The target is a pentapeptide repeat-containing protein from Oscillatoriales.

Target sequence: MSRVSPNQDSRNNRVKPKKNSGSKKTMMDARELILRYADGERELSKGADLECANLAGVNLSGADLSGAWLFAANLAGANLSRVNLRGANLGLADLRGADLSYANLEGADLETANLEGASLCGCLLPSRRK

Starting minibinder sequence: MSQLERAKMVTKEIVEEFKRRGIKSFTMGYLANVYMELKKEFPGVPRKELFDVMNNLYYELKKLQ

Predicted starting complex, target first:
Amino acid sequence: MSRVSPNQDSRNNRVKPKKNSGSKKTMMDARELILRYADGERELSKGADLECANLAGVNLSGADLSGAWLFAANLAGANLSRVNLRGANLGLADLRGADLSYANLEGADLETANLEGASLCGCLLPSRRK
Amino acid sequence: MSQLERAKMVTKEIVEEFKRRGIKSFTMGYLANVYMELKKEFPGVPRKELFDVMNNLYYELKKLQ
């Protein structure tokens, strides 16, 4: 009864079985992130290498993604409310329309991110150093 | 030339092409694609150095707006 049909759509790392051995097993890509979040996990910062990941529209509210590598990731329209992004690298990330309400962005690199239309209500902002 | 120097040259050529064609805007998706191409073409360049190359490209293209 717990069998799930094999995933037929692997674009953008949708729900998938866990990966096998090799160096990829020590890193969490977008597909693994989505699966673990759907499974109820919220401490998702370890090994989060999500550069160039397509995470548009995903719900990651309340997740701990501190220190995550999100360089050039697509997070347009994502629900990132109450997320911990402390120290994350979000350079060149697309955050258009993302909900970052009450997020922790302290120490995050947002310098080249696109935040057009993002909600930043109540968030902890990164320091500005130029 | 090192792979890093070649990557920098590619981004300089992109800036010159924007100037030549009078292109004044770009999307984050375009830059993400450039980054992925540089990683593929120059796998010997450390990630941190490619970040710096891409951030510099971003600022150079912003100057044209």

Every structure and every verdict on binding here comes from prediction, not measurement.

Round 1 makes two mutations in helix 3 of the binder, Arg47Met and Tyr59Ser. Arg47 forms salt bridges with target Asp49 and Glu51 and lies against Trp69, while Tyr59 hydrogen-bonds to target Glu111 and touches Thr112. Note on this pair: predicted binding goes down sharply. The variant cannot be placed reliably on the target. Lost polar contacts are a plausible cause, though either mutation could be responsible. The starting sequence remains the working design.

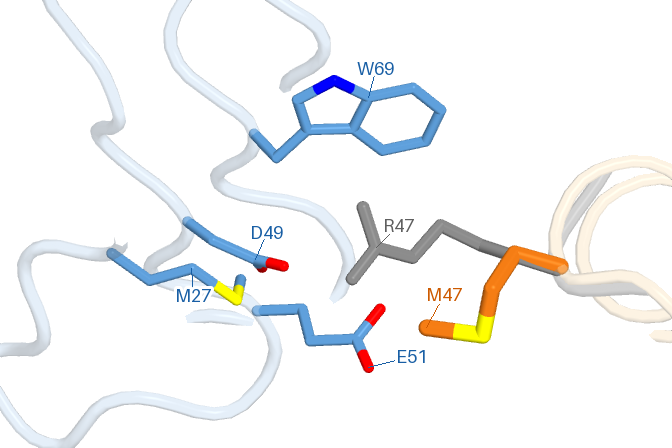
Arg47Met laid onto the earlier pose, with the old side chain in gray, the new one in orange, and target Met27, Asp49, Glu51 and Trp69 in blue. The close-ups each come from a single predicted structure, whose polar contacts are dashed; some don't hold up in repeat predictions, and the text doesn't count them.

Round 2 tries Met54Val in helix 3, where the methionine rests against target Phe71 and Leu92. With Met54Val on the binder, predicted binding is far down against the working design. No dependable bound structure emerges, and the mutation is dropped. Valine is probably too short to span these hydrophobic residues, and its branching also suits a helix less well.

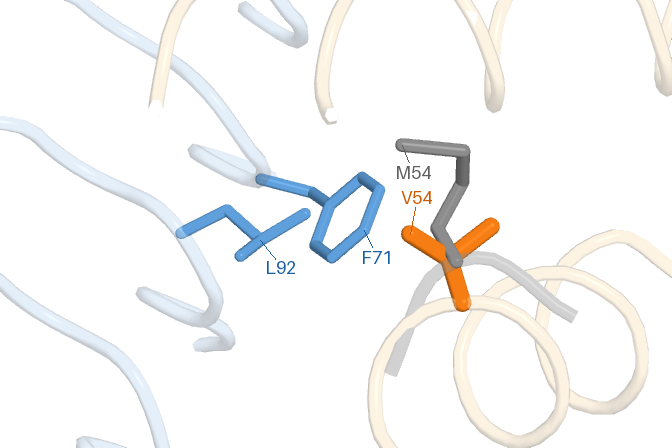
Met54Val beside target Phe71 and Leu92.

Round 3 examines Phe51Lys, replacing a helix 3 ring that contacts target Trp69, Phe71 and Asn89. Modelled binding is enhanced, and the variant becomes the working design. Lys51 still lies against Trp69 and Phe71 and adds a salt bridge to target Asp109. The binder shifts, and its Arg47 loses the bridge to target Glu51. Lysine may fit because its carbon chain covers the aromatic rings while its charged tip complements an acidic surface.

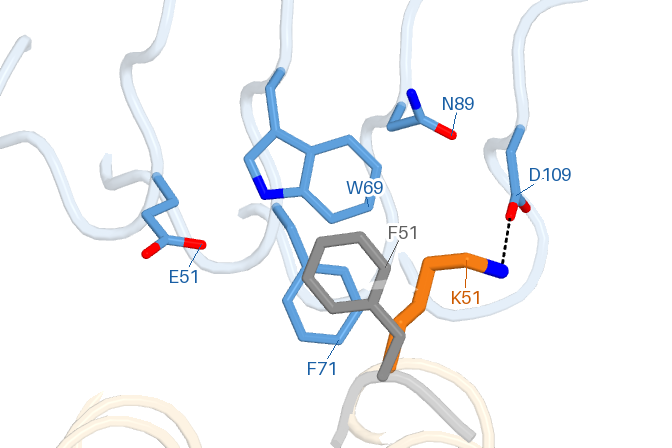
Phe51Lys among target Glu51, Trp69, Phe71, Asn89 and Asp109.

Round 4 makes Val45Ile in a binder loop that has no lasting contact with the target. Note on Val45Ile: predicted binding stays about where it was. Isoleucine does not engage the target either, so its extra carbon presumably has little to act on. Val45 stays.

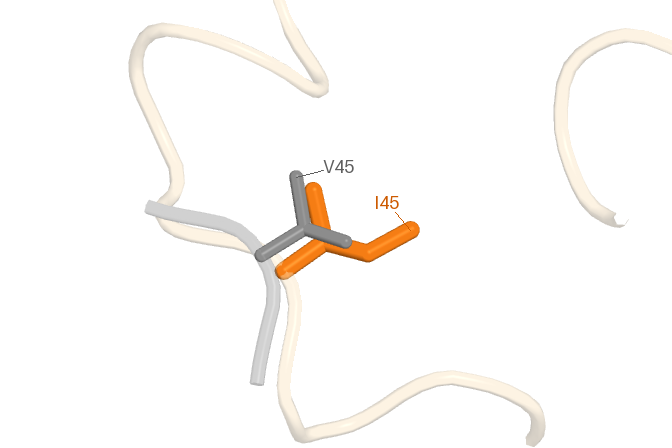
Val45Ile, with no target residue near enough to draw.

Round 5 tries Met36Arg in helix 2, where the methionine touches target Cys52. Met36Arg on the binder leaves computed binding roughly flat against the working design. Arginine makes the same contact, suggesting that either long side chain serves and the charge adds little. Met36 is retained.

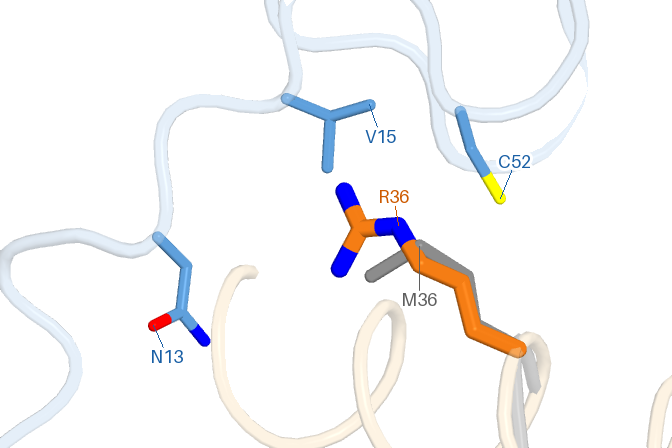
Met36Arg near target Asn13, Val15 and Cys52, with the old binder laid onto the new pose.

Round 6 examines Lys48Glu and Asn55Val together in helix 3. Lys48 leans on target Trp69, and Asn55 touches and hydrogen-bonds to target Thr112. Binding is predicted to be enhanced, and both mutations enter the working design. In the shifted pose, Glu48 keeps the Trp69 contact, while Val55 gives up the hydrogen bond and only grazes target Phe71 and Thr112. These contacts do not explain the gain, and neither mutation can be credited alone.

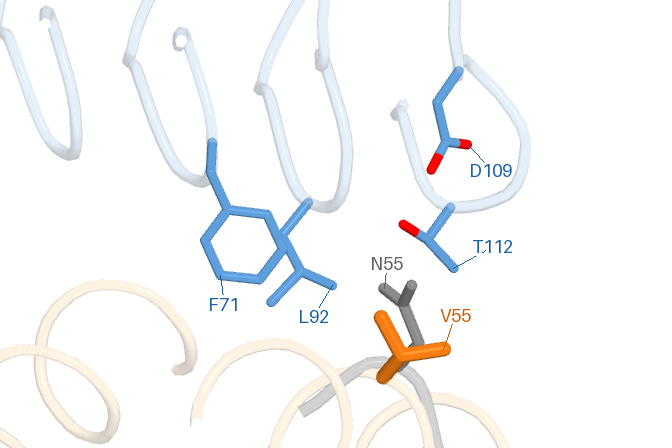
Asn55Val with target Phe71, Leu92, Asp109 and Thr112.

Round 7 makes Gln3Glu in helix 1, at a position with no regular target contact. Note on Gln3Glu: expected binding essentially stays put. The glutamate finds no partner on the target, so the new charge is probably too remote to matter. It is not carried forward.

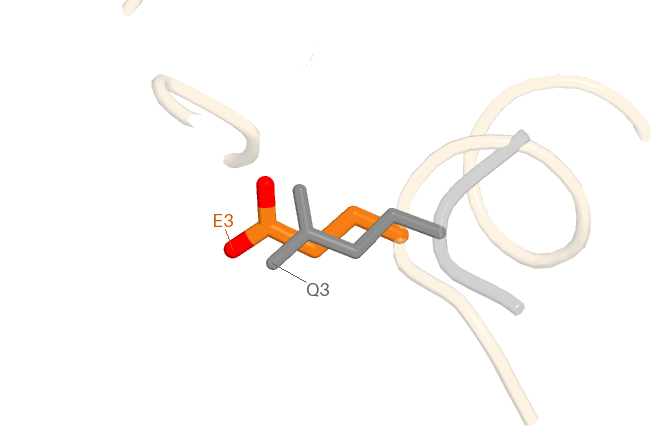
Gln3Glu, with no target residue within drawing range.

Round 8 tries Tyr58Gln in helix 3, where the tyrosine covers target Leu92 and Thr112. With Tyr58Gln on the binder, predicted binding falls far below that of the working design, which keeps Tyr58. Glutamine reaches both residues and even hydrogen-bonds to the Thr112 backbone. However, the binder moves: its Val55 settles against Thr112, while its Tyr59 loses both that contact and the hydrogen bond to target Glu111. The broad ring likely provides support that a new hydrogen bond cannot replace.

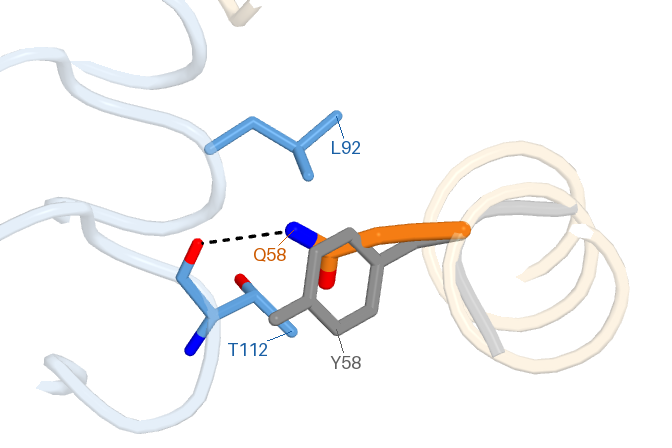
Tyr58Gln by target Leu92 and Thr112, with the old binder laid onto the new pose.

Round 9 examines Arg47Met with Tyr59Lys. Arg47 now pairs with target Asp49 and rests on Trp69, while Tyr59 hydrogen-bonds to target Glu111 and lies against it and Thr112. Modelled binding is greatly diminished, and neither mutation is kept. Met47 retains Trp69 without the salt bridge, and Lys59 forms a salt bridge with Glu111. The binder repositions so that its Leu31 leaves target Leu92, its Ile14 meets target Met1, and its Phe18 and Ile23 meet target Pro6. The new contacts apparently cannot offset those lost, though each mutation's share is unclear.

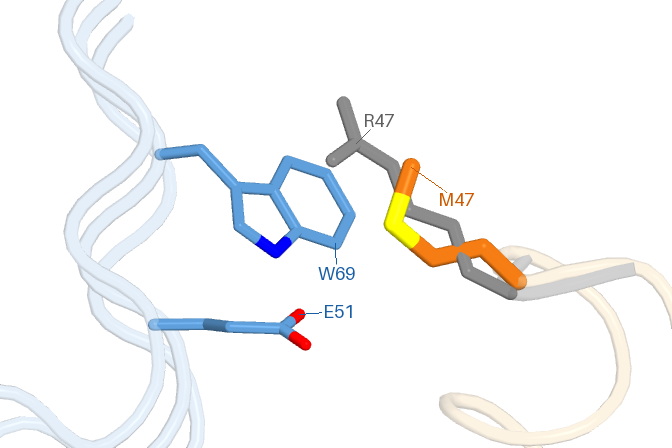
Arg47Met by target Glu51 and Trp69, with the old binder laid onto the new pose.

Round 10 makes Leu31Glu in helix 2, where the leucine sits against target Leu92. Note on Leu31Glu: predicted binding goes down steeply, so Leu31 stays. Glutamate still touches Leu92, but holding a carboxylate against a hydrophobic side chain probably strips it of water without offering a polar partner.

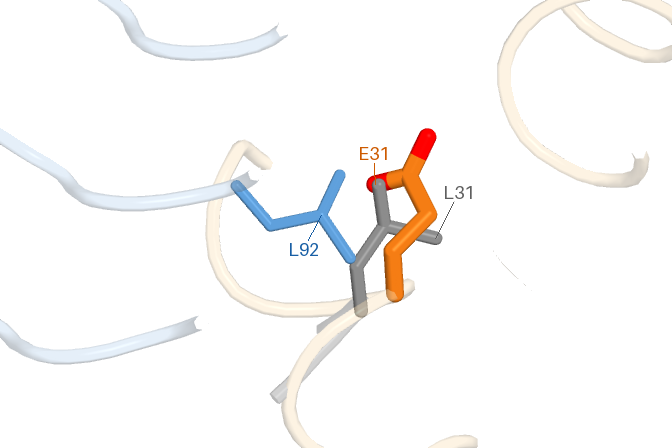
Leu31Glu next to target Leu92.

Round 11 tries Tyr35Val in helix 2. The tyrosine hydrogen-bonds to target Glu51 and presses against it, Cys52 and Phe71. Tyr35Val on the binder puts computed binding up against the working design, and the mutation is adopted. Valine keeps the same neighbours without the hydrogen bond, and the pose adjusts. A compact nonpolar side chain may let helix 2 seat more comfortably, outweighing the lost bond.

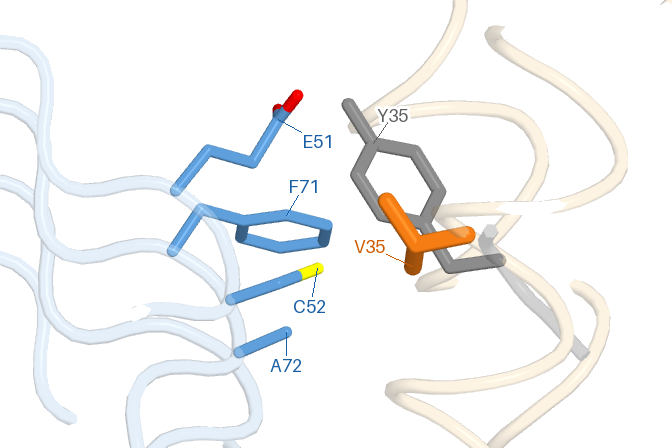
Tyr35Val with target Glu51, Cys52, Phe71 and Ala72.

Round 12 examines Leu31Ile and Tyr58Leu. Both original residues contact target Leu92, and Tyr58 also meets target Thr112. Predicted binding is strongly diminished, and the pair is discarded. The replacements keep those partners, but the binder shifts and its Met28 loses target Asn114. Shape seems to matter here as well as hydrophobicity, although the two mutations cannot be separated.

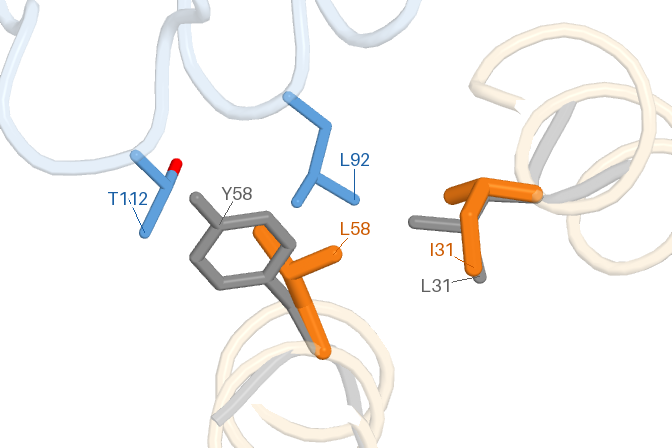
Leu31Ile and Tyr58Leu by target Leu92 and Thr112, with the old binder laid onto the new pose.

Round 13 makes Arg47Met alone, at the arginine that bridges to target Asp49 and lies on Trp69. Note on Arg47Met: modelled binding goes down by a wide margin, and Arg47 stays. Methionine touches target Glu51 and Trp69 but cannot form the bridge. As the pose changes, binder Lys51 regains a salt bridge to target Asp109 that had lapsed in the working design, while binder Val35 and Val55 lose target Glu51 and Phe71, respectively. The Asp49 pairing likely anchors the binder, and its loss could be enough to account for rounds 1 and 9.

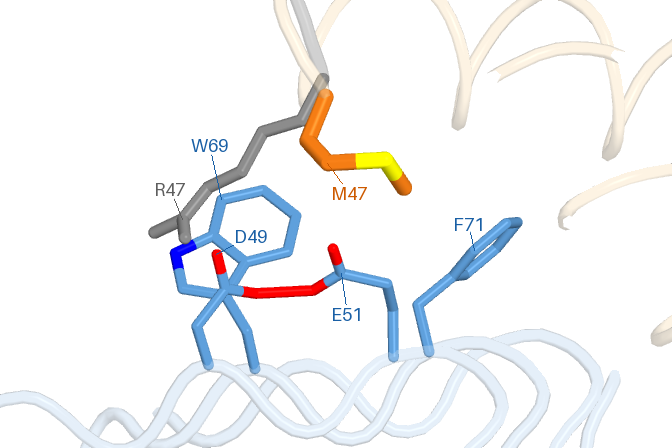
Arg47Met with target Asp49, Glu51, Trp69 and Phe71.

Round 14 combines Val35Tyr and Lys51Met. Val35 contacts target Glu51, Cys52 and Phe71, and Lys51 lies along target Trp69 and Phe71. With this pair on the binder, predicted binding is down against the working design, which stays as it is. Both new residues keep those neighbours. In a shifted pose, target Glu51 recovers its hydrogen bond with binder Tyr35 and its salt bridge with binder Arg47, while binder Glu48 leaves Trp69. Undoing round 11 could explain the decline, so any cost of removing the lysine's charge is uncertain.

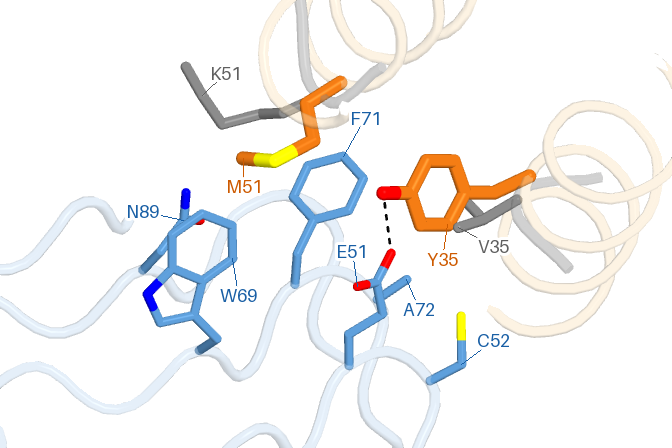
Val35Tyr and Lys51Met among target Glu51, Cys52, Trp69, Phe71, Ala72 and Asn89.

Round 15 examines Glu48Gly, removing a helix 3 side chain that touches target Trp69. Computed binding is largely unaffected, and Glu48 is retained. The pose moves and glycine has no lasting target contact, so the glutamate appears dispensable. The gain in round 6 may therefore owe more to Val55 or to the removal of Lys48.

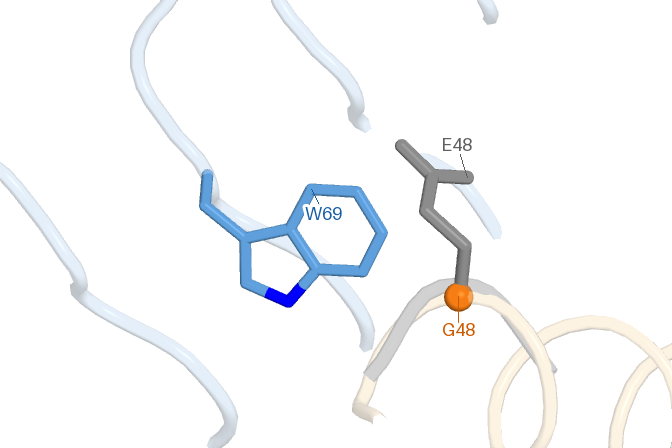
Glu48Gly beside target Trp69.

Round 16 makes Lys51Arg, where the binder's lysine runs across target Trp69 and Phe71. Note on Lys51Arg: predicted binding holds about level, and Lys51 stays. Arginine covers the same rings, although the binder shifts and its Glu48 loses Trp69. Either long, positively charged side chain seems to serve.

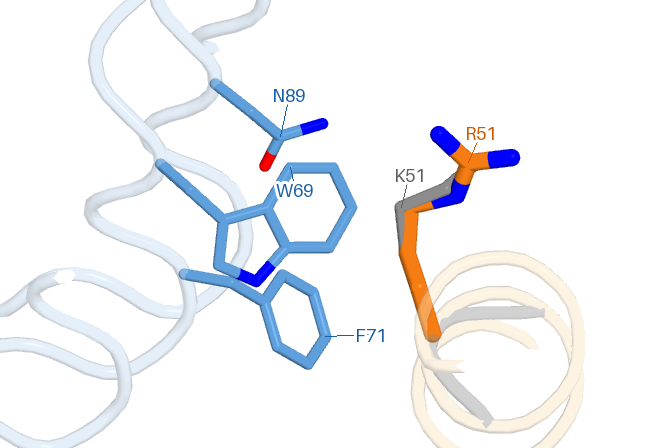
Lys51Arg near target Trp69, Phe71 and Asn89, with the old binder laid onto the new pose.

Round 17 tries Arg47Tyr, replacing the partner of target Asp49 and Trp69 with an aromatic residue. Arg47Tyr on the binder sends predicted binding far down against the working design, and it is not kept. No trustworthy pose is found, so new contacts cannot be assigned. Tyrosine, like methionine, is uncharged, which supports the inference that this position needs a positive charge facing Asp49.

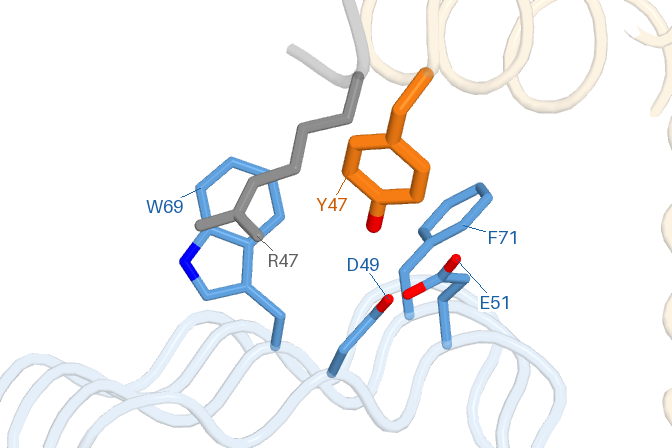
Arg47Tyr with target Asp49, Glu51, Trp69 and Phe71.

Round 18 examines Ala32Ile in helix 2, where the alanine just brushes target Cys52 and Ala72. Modelled binding is heavily diminished, so Ala32 remains. Isoleucine makes fuller contact with both, but the binder is displaced: its Val35 gains target Ala72 and its Val55 loses target Phe71. The added bulk probably acts as a wedge where helix 2 needs to lie close.

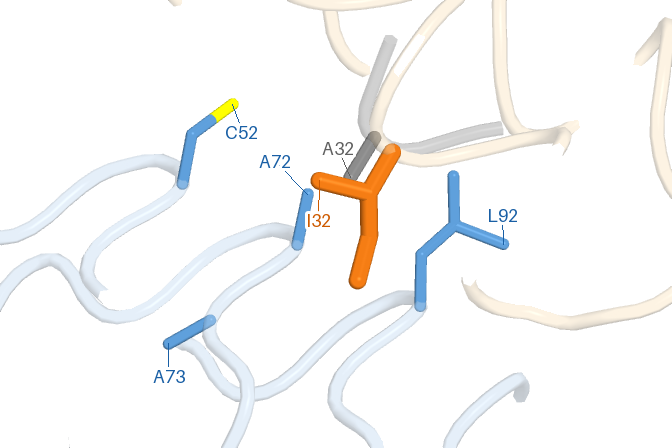
Ala32Ile with target Cys52, Ala72, Ala73 and Leu92.

The best design overall is the working design from round 11, carrying Tyr35Val, Lys48Glu, Phe51Lys and Asn55Val. It is predicted to bind far better than the starting design, and its interface is modelled with confidence.

Final sequence: MSQLERAKMVTKEIVEEFKRRGIKSFTMGYLANVVMELKKEFPGVPREELKDVMVNLYYELKKLQ

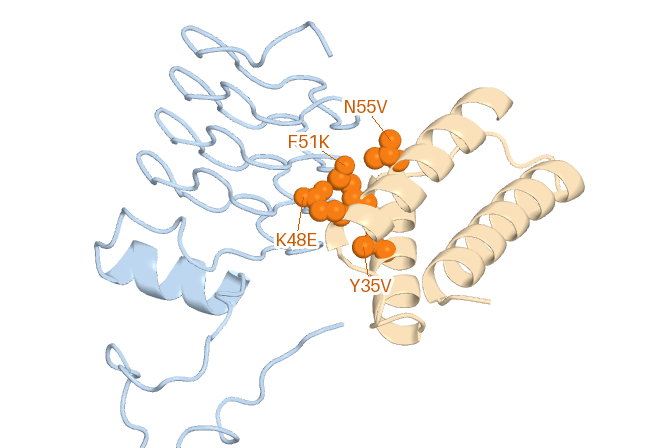
The whole final complex, with the target in pale blue, the binder in pale orange, and the side chains that differ from the start as orange spheres.

The predictions favor a binder whose helices 2 and 3 cover target Trp69, Phe71 and Leu92 with well-fitted nonpolar surface and present positive charge to the surrounding acidic residues. On the binder, that means arginine at 47 to pair with target Asp49, and lysine or arginine at 51 across the aromatic rings. Around target Leu92, they favor binder Leu31, the long Met54 and the aromatic Tyr58. Near target Cys52 they prefer compact side chains, with alanine at binder position 32 and valine at 35.

Binder Val55 against target Phe71 and binder Tyr59 hydrogen-bonded to target Glu111 belong to the favored interface, but neither position is mutated alone. Binder Met28, against target Leu92, Asp94 and Asn114, and binder Lys39, paired with target Glu51, are untested. Binder positions 3, 36 and 45 tolerate the replacements tried, and 48 tolerates glycine.

The predictions argue against an uncharged residue at binder position 47, an acid at 31, a short branched side chain at 54, loss of the ring at 58, and bulk at 32. They also caution against choosing a side chain for its hydrogen bond alone, since at both 35 and 58 the residue without that bond is predicted to bind better.